Side-chain recognition between a minibinder and a tail assembly chaperone

The target is a tail assembly chaperone found in metagenomes, or possibly one domain of it: MRKIKIEKWKSKVPKYDEGKIVGTEDKDEDLLIAFNVLIANKKPEEMPRGLDKFRTFGRLSKAFEKADETGFLELEEADYKFLKDSIEKDVPASWGMNANIMKAMEEFLDAKAEE

The starting design is a minibinder of 71 residues: SKSYARQIAEKLARKERKKIEDIDVDVFIDLLEEELDKAGDDEEAIEELIMAFWWYIRLRSYRVARPYLRQ

The predicted pose of the binder on its target:
């Protein structure tokens, strides 16, 4: 079991009025949102192929939902290793330009096993 | 006009009377596993069901990510 504290920071996002950007507004951002942005930008053919991955992503989805409520992402060892390996292989360049994402990612990658 | 994988995901969503991205993940997996049982050894059908799952996962993530995406 790995238990990762999910910390929020402010991110400036576009503010829209009638389909036009009229400025920015602050929204809470965290590592969970960063992971969702990563997945949202992938094409389906870039995703893992194994049938065993359905339940892995099901568990990850549930863990993300729980973390939104508790502030902690709790992952069994196999799911943590899957997510860690996926991140280490394909870190977007845009993450390197975001100090908050980089800090949160490093804390995720350095999380210690707990019982 | 739409990929076969997307059509499968939309068909399953209509059974639940929800938008694709609002369906609970375990429910969607159960529906896909039912379709996988029907597909048997049909490798093309199995591949399309796998792609339907990822289409669904991507749409769920997009719902969360949309305010943070830069055009």
């Amino acid at each position: 079991m790995r238990k990762i504290k999910i910390e929020k920071w402010k991110s400036k996002v576009p503010k829209y009025d009638e389909g036009k950007i009229v400025g920015t507004e602050d929204k809470d951002e965290d590592l969970l949102i960063a992971f969702n942005v990563l997945i949202a930008n992938k094409k389906p053919e870039e995703m893992p192929r194994g049938l065993d991955k359905f339940r892995t992503f099901g568990r990850l989805s549930k863990a993300f939902e729980k973390a939104d409520e508790t502030g902690f992402l709790e992952l069994e060892e196999a799911d943590y290793k899957f997510l860690k390996d996926s991140i280490e292989k394909d870190v977007p360049a845009s993450w390197g330009m975001n100090a908050n994402i980089m800090k949160a990612m490093e804390e995720f990658l350095d999380a210690k096993a707990e019982e | 006009s739409k990929s076969y994988a997307r059509q499968i995901a939309e068909k399953l969503a209509r059974k639940e009377r929800k938008k694709i991205e609002d369906i609970d993940v375990d429910v969607f997996i159960d529906l896909l596993e039912e379709e996988l049982d029907k597909a048997g050894d049909d490798e093309e059908a199995i591949e399309e069901l796998i792609m339907a799952f990822w289409w669904y996962i991507r749409l769920r993530s997009y719902r969360v990510a949309r305010p943070y995406l830069r055009q």

The site is largely helical. Target F54 and F57 form a hydrophobic patch with nearby M47 and L51, bordered by charged R49, R55, K62 and E65. The surface continues past target N36, I39 and A40 to strands bearing V13 and K27. The binder engages it mainly through its second and third helices.

Every structure and binding outcome described here is a computational prediction rather than a measurement. Each trial edits binder residues in the working design, the best so far, and is judged against it.

Trial 1. S61A, Y62R and Y68F together are predicted to improve binding. In the third helix, binder A61 gives up serine's hydrogen bond to target N36 but stays against N36, I39 and A40. Binder R62 adds a hydrogen bond to the backbone of target A40. Binder F68 loses tyrosine's bond to the target D28 backbone while remaining among V13, K27, E29 and I33. Shedding hydroxyls may make these positions easier to bury, though no edit can be credited individually. All three enter the working design.

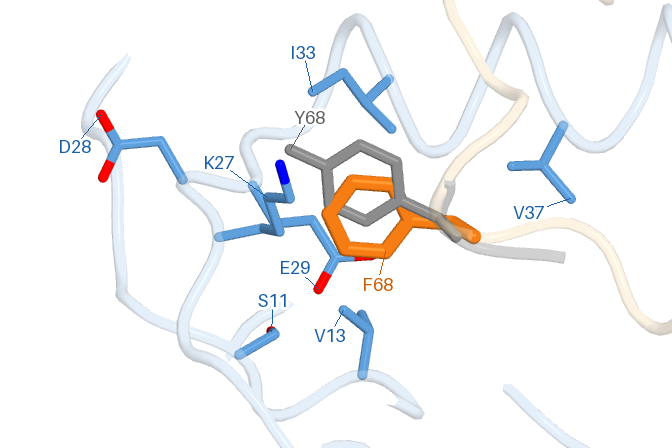
Y68F near target V13, K27, D28, E29 and I33, with the old side chain gray, the new one orange and target residues blue. Only one of the repeated predictions is pictured each time, with dashes for its possible hydrogen bonds; the text follows the consensus of the predictions, so the two can differ.

Trial 2. With F53M, R58P and R60D, predicted binding is greatly reduced. The variant cannot be placed reliably, so only the former contacts offer clues. Binder F53 lies against target F54 and F57, binder R58 bonds to the backbone of target A40 and K42, and binder R60 pairs with target E65. Proline could disrupt the helix, and aspartate could repel E65. The edits are discarded.

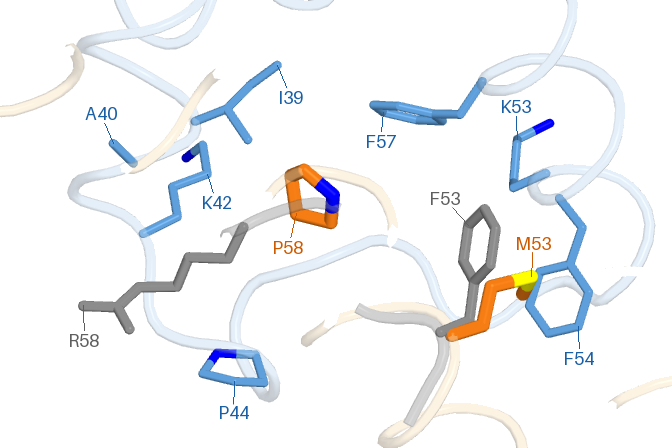
F53M and R58P, overlaid on the earlier design's position, near target A40, K42, F54 and F57.

Trial 3. The combination E47D, F53H and P67A has a strongly negative predicted effect. Shortening binder E47 loses its salt bridge to target R49. Binder H53 still meets target F54 and F57, but its polar ring probably suits them less well. Binder position 67 is marginal before and after. Either of the first two edits could explain the loss, and none is kept.

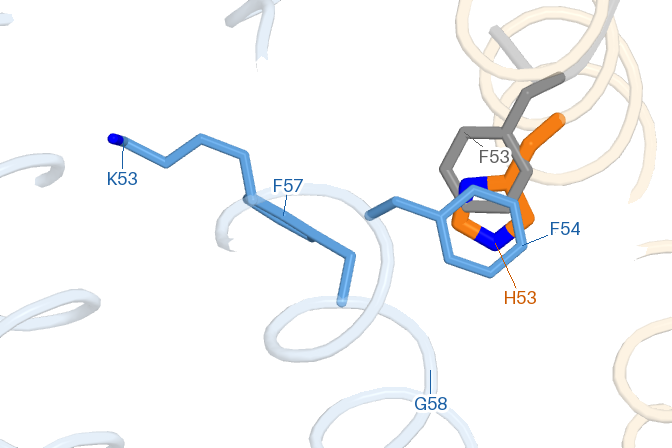
F53H beside target K53, F54, F57 and G58.

Trial 4. D26A and A61K give much lower predicted affinity. No dependable bound arrangement emerges. In the working design, binder D26 forms a salt bridge with target K62, which alanine cannot do. Binder position 61 faces target N36, I39 and A40, where burying a lysine charge would plausibly be costly. Both edits are dropped.

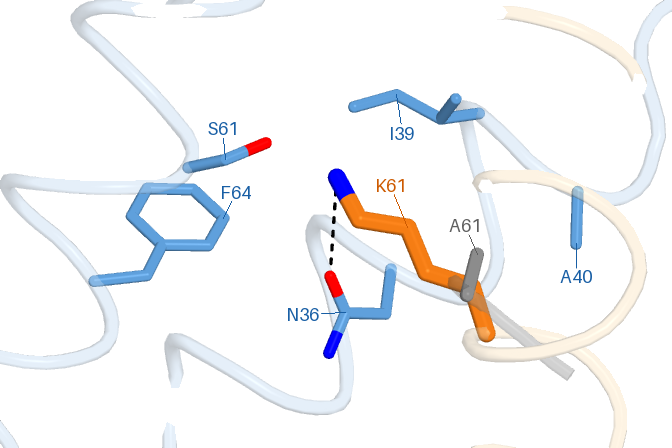
A61K near target N36, I39, A40, S61 and F64.

Trial 5. Introducing L49I and F53A is predicted to impair binding. Binder L49 only grazes target F54, and isoleucine makes no consistent contact. Binder A53 retains target F54 but no longer reaches F57. Binder W54 and I57 pick up contact with target F54, yet apparently fail to make up for the missing ring. The working design stands.

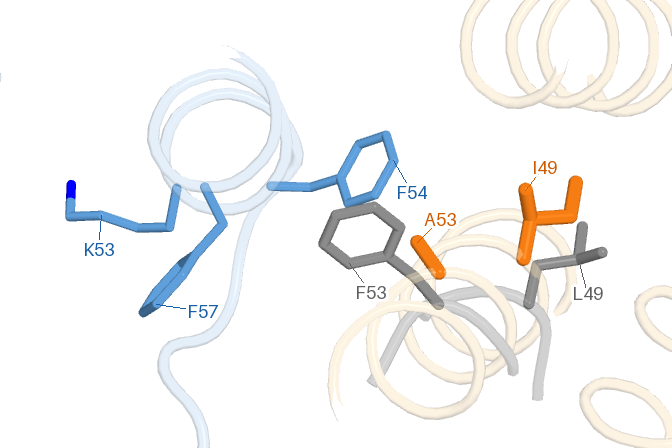
F53A and L49I with target K53, F54 and F57.

Trial 6. For V25I, F53Y and R58S, predicted affinity is far lower. Binder I25, in the second helix, loses valine's contact with target K62. Binder Y53 gains a hydrogen bond to the backbone of target F54 but leaves F57. Serine at binder 58 seems too short to reproduce arginine's bonds to the target A40 and K42 backbone. The losses cannot be apportioned, and the set is rejected.

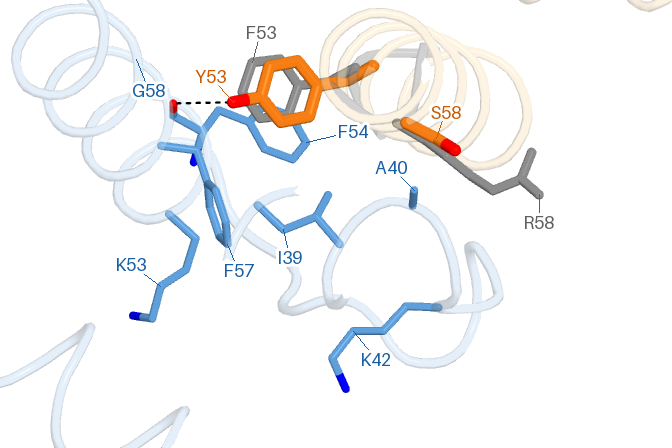
F53Y and R58S near target A40, K42, F54 and F57.

Trial 7. V25I, A61M and F68Y are predicted to impair binding severely. Binder I25 retains target G58 but loses S61 and K62. Binder M61 has the same neighbors as alanine, and binder Y68 restores the hydrogen bond to the target D28 backbone. V25I, shared with trial 6, may fit poorly against the target helix, but it is not tested alone. None of the edits is adopted.

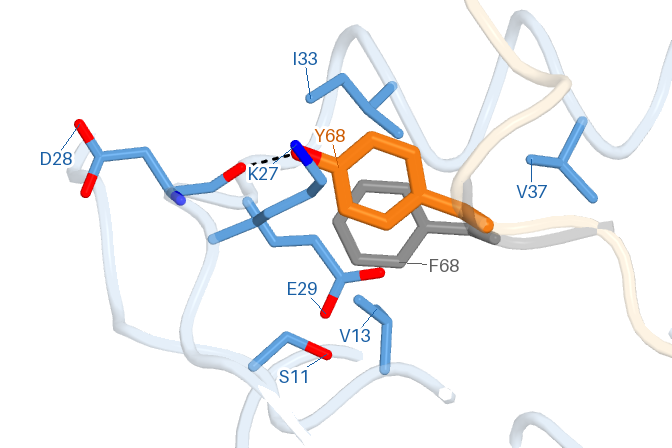
F68Y among target V13, K27, D28, E29 and I33.

Trial 8. The single edit L32Y sharply reduces predicted binding. Both side chains at this second-helix position touch target F54. With tyrosine, however, binder I50 loses its contacts with target L51 and F54. The larger, more polar side chain may unsettle the surrounding hydrophobic cluster. Leucine stays.

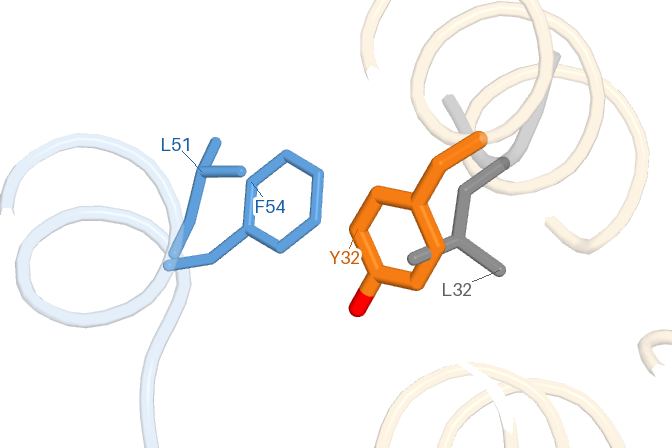
L32Y beside target L51 and F54.

Trial 9. After F53L, R60H and A61F, predicted binding is essentially unchanged. Binder L53 exchanges target F57 for M47 while keeping F54. Binder H60 preserves a hydrogen bond to target S61 but lacks arginine's salt bridge to E65. Binder F61 extends beyond alanine's neighbors to target F57, S61 and F64. Gains and losses may cancel, and there is evidently room for a large side chain at 61 in this combination. The edits are not carried forward.

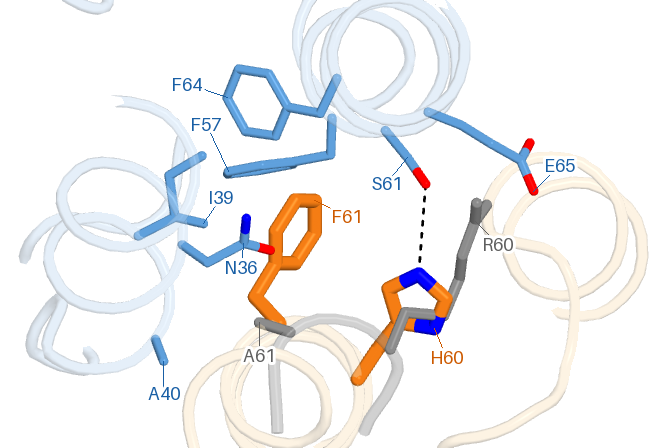
A61F and R60H near target N36, I39, F57, S61, F64 and E65.

Trial 10. L32Q has a negative predicted effect. Binder Q32 still rests against target F54, so the contacts alone do not explain the result. An amide is probably a poorer partner for that ring than leucine's hydrocarbon. Together with trial 8, this suggests that both shape and nonpolar character matter here, and L32 is retained.

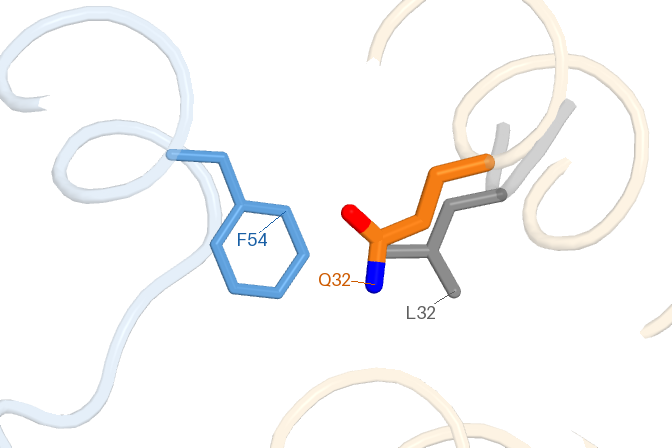
L32Q next to target F54.

Trial 11. Predicted affinity is higher with I23V and W54F. Binder position 23, in a loop, has no lasting target contact with either residue. At binder 54, phenylalanine gives up tryptophan's contact with target P44 and its hydrogen bond to the P48 backbone. It keeps target M47, P48, K53 and F57, and gains target F54. The smaller ring may sit better in this hollow, although an indirect contribution from I23V cannot be excluded. Both edits join the working design.

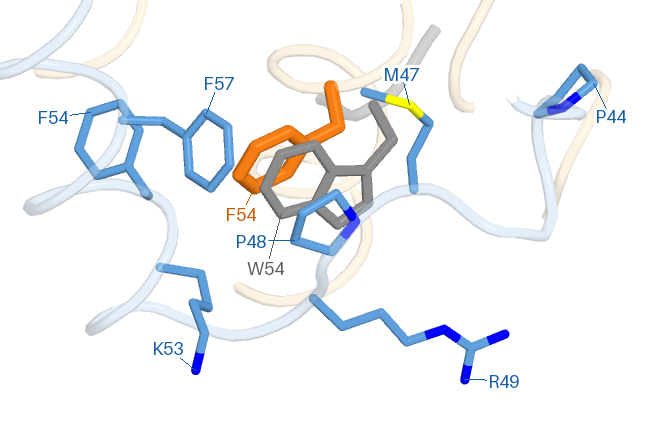
W54F amid target P44, M47, P48, K53, F54 and F57.

Trial 12. On its own, E33Q is predicted to impair binding greatly. Binder E33, in the second helix, lies against target F54 and forms a salt bridge with R55. Glutamine is almost the same size but neutral, and only brushes R55. This close comparison suggests that the negative charge is what holds the side chain usefully in place. Glutamate remains.

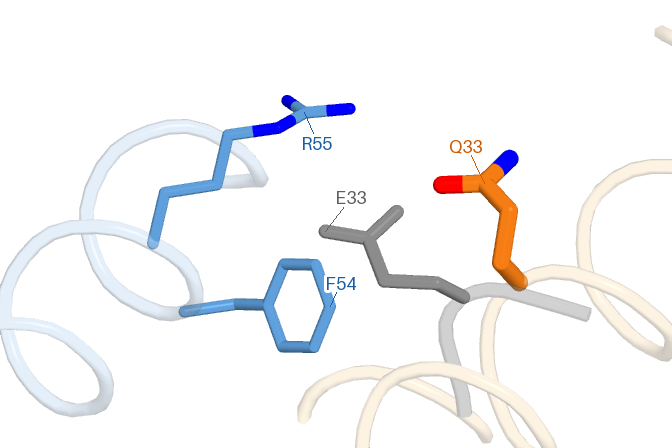
E33Q facing target F54 and R55.

Trial 13. Predicted binding is improved by V64I. Valine and isoleucine at this third-helix position both contact target N36, and no new partner appears. The extra methylene may fill the space more snugly, and isoleucine is also somewhat more favorable in a helix, but the contacts do not settle the cause. I64 becomes part of the working design.

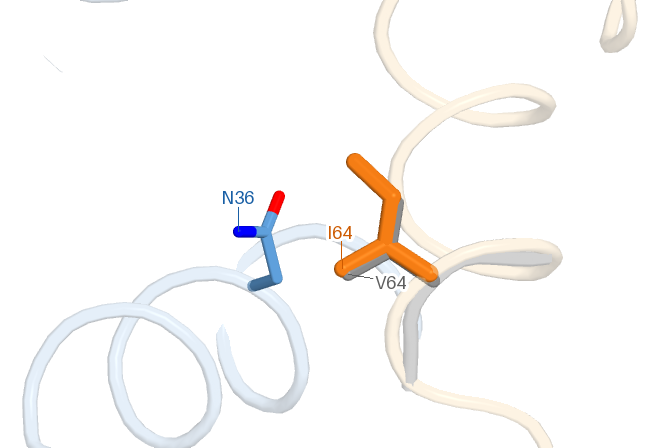
V64I alongside target N36.

Trial 14. E33Y, E47I and F53Y bring a large fall in predicted affinity. Binder Y33 touches target L51 and F54 and bonds to the L51 backbone, but forfeits the R55 salt bridge. Binder I47 loses a faint contact with target R49. Binder Y53 keeps target F54 and F57 and adds a bond to the F54 backbone. As trial 12 suggests, losing the charge at 33 could be enough to outweigh these new hydrogen bonds. The variant is set aside.

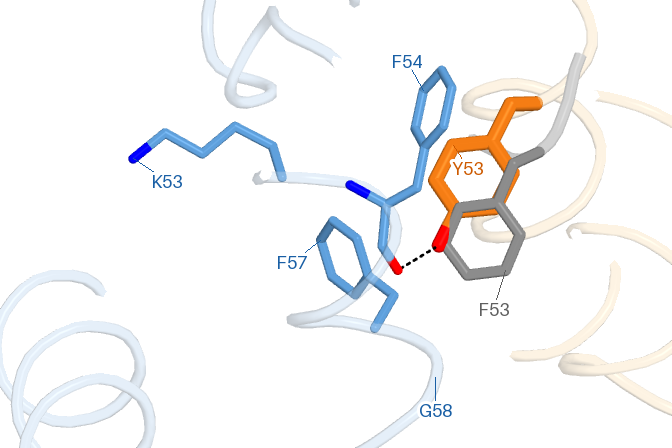
F53Y with target K53, F54, F57 and G58.

Trial 15. The predicted effect of V25T with F54H is strongly negative. Binder T25 stays against target S61 and forms a hydrogen bond to E65. Binder H54 keeps target M47 and bonds to the P48 backbone, but loses the ring's contacts with K53, F54 and F57. Polar interactions seem a poor exchange for hydrophobic burial here, though the edits are not separated. Neither is kept.

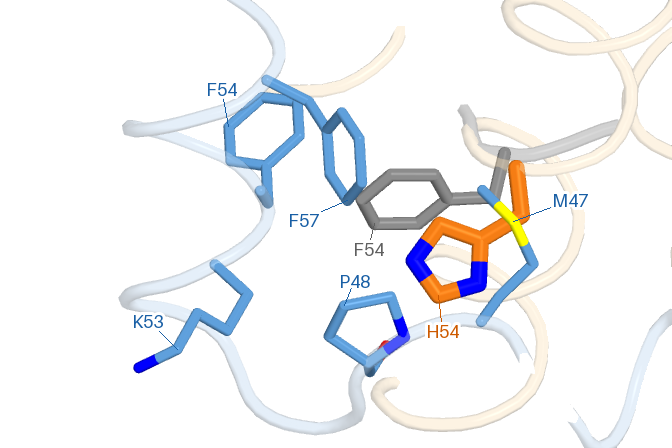
F54H near target M47, P48, K53, F54 and F57.

Trial 16. When E33S, F53L and F54V are combined, predicted binding is much reduced. Binder S33 loses the salt bridge to target R55, and binder L53 no longer reaches target F57. Binder V54 touches target P44 and M47 but neither target F54 nor F57. Since F53L also occurs in the neutral trial 9, the other edits are likelier causes, although its effect may depend on context. The working design is unaltered.

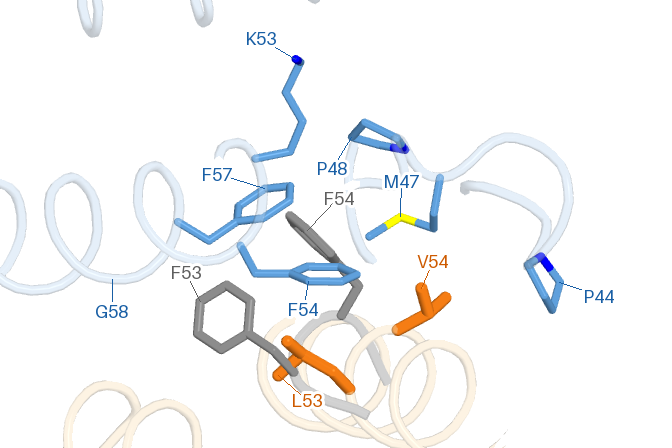
F54V and F53L near target P44, M47, F54 and F57.

Trial 17. With E47H, I64T and P67L, predicted affinity is markedly lower. Binder H47, like glutamate, scarcely meets target R49. Binder T64 remains against target N36, and binder L67 makes firmer contact with target K27. Elsewhere, binder V25 shifts from target S61 and E65 to K62. A smaller, polar residue at 64 might reverse the benefit of trial 13, but the contacts give no clear explanation. All three edits are discarded.

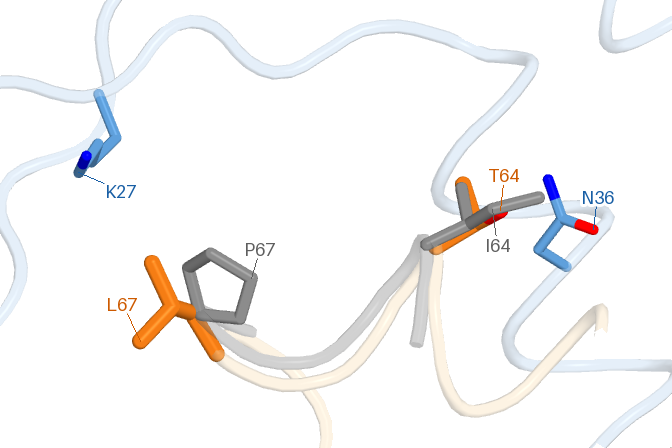
P67L and I64T with target K27 and N36.

Trial 18. D26E leaves predicted binding about the same. Binder D26 is now only loosely associated with target K62, and the longer glutamate lies against that lysine without forming a salt bridge. Either acid appears acceptable at this position, and the working design keeps aspartate.

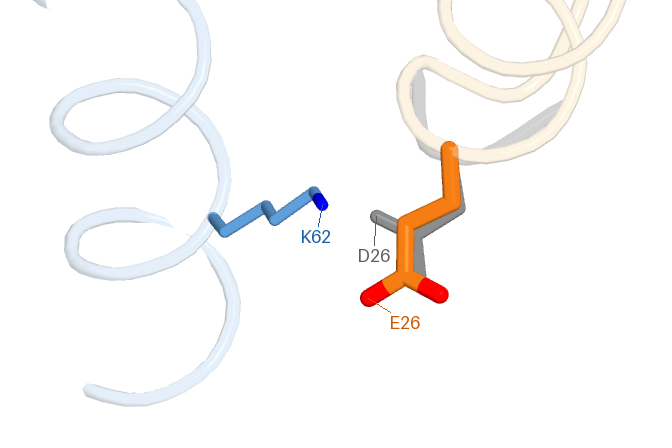
D26E beside target K62.

The best design is the one reached in trial 13, carrying I23V, W54F, S61A, Y62R, V64I and Y68F. Its interface is modelled with confidence, and its predicted binding is greatly improved over the start.

Its sequence is: SKSYARQIAEKLARKERKKIEDVDVDVFIDLLEEELDKAGDDEEAIEELIMAFFWYIRLRARRIARPFLRQ

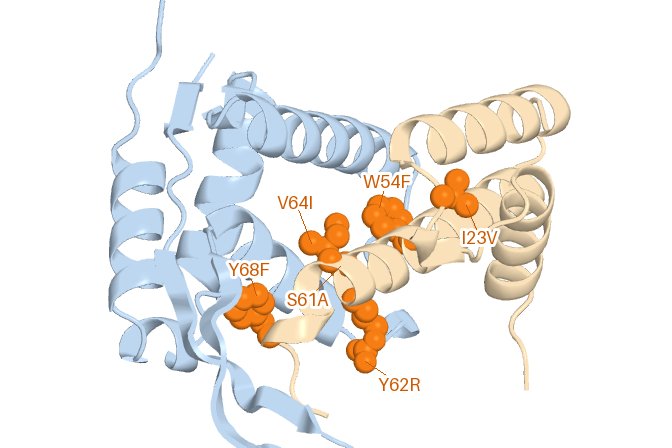
The final complex, with the target pale blue, the binder pale orange and side chains that differ from the start shown as orange spheres.

For this target, the predictions favor a hydrophobic cluster around target M47, L51, F54 and F57, supplied by binder L32, I50, F53 and F54. Leucine at binder 32 is preferred to tyrosine or glutamine. Phenylalanine is the best-supported choice at binder 53 and 54, although those positions are only ever varied in combination and leucine at 53 is tolerated in one setting. Beside the cluster, the predictions strongly favor binder E33, paired with target R55.

Along the third helix, they favor isoleucine at binder 64 against target N36 and, as a group, binder A61, R62 and F68. Position 61 can also accommodate phenylalanine in at least one combination. The best design retains binder V25 against the target helix, binder R58 at the target K42 backbone and binder R60 opposite target E65, though their separate contributions are untested. Binder 26 accepts either acid.

The predictions argue most directly against neutralizing binder 33 or putting a bulky or polar residue at 32. With less certainty, they disfavor small or polar residues at binder 53 and 54, isoleucine at 25, lysine at 61 and proline at 58. An added hydrogen bond is a poor guide here when it comes at the cost of nonpolar contact or the salt bridge to target R55.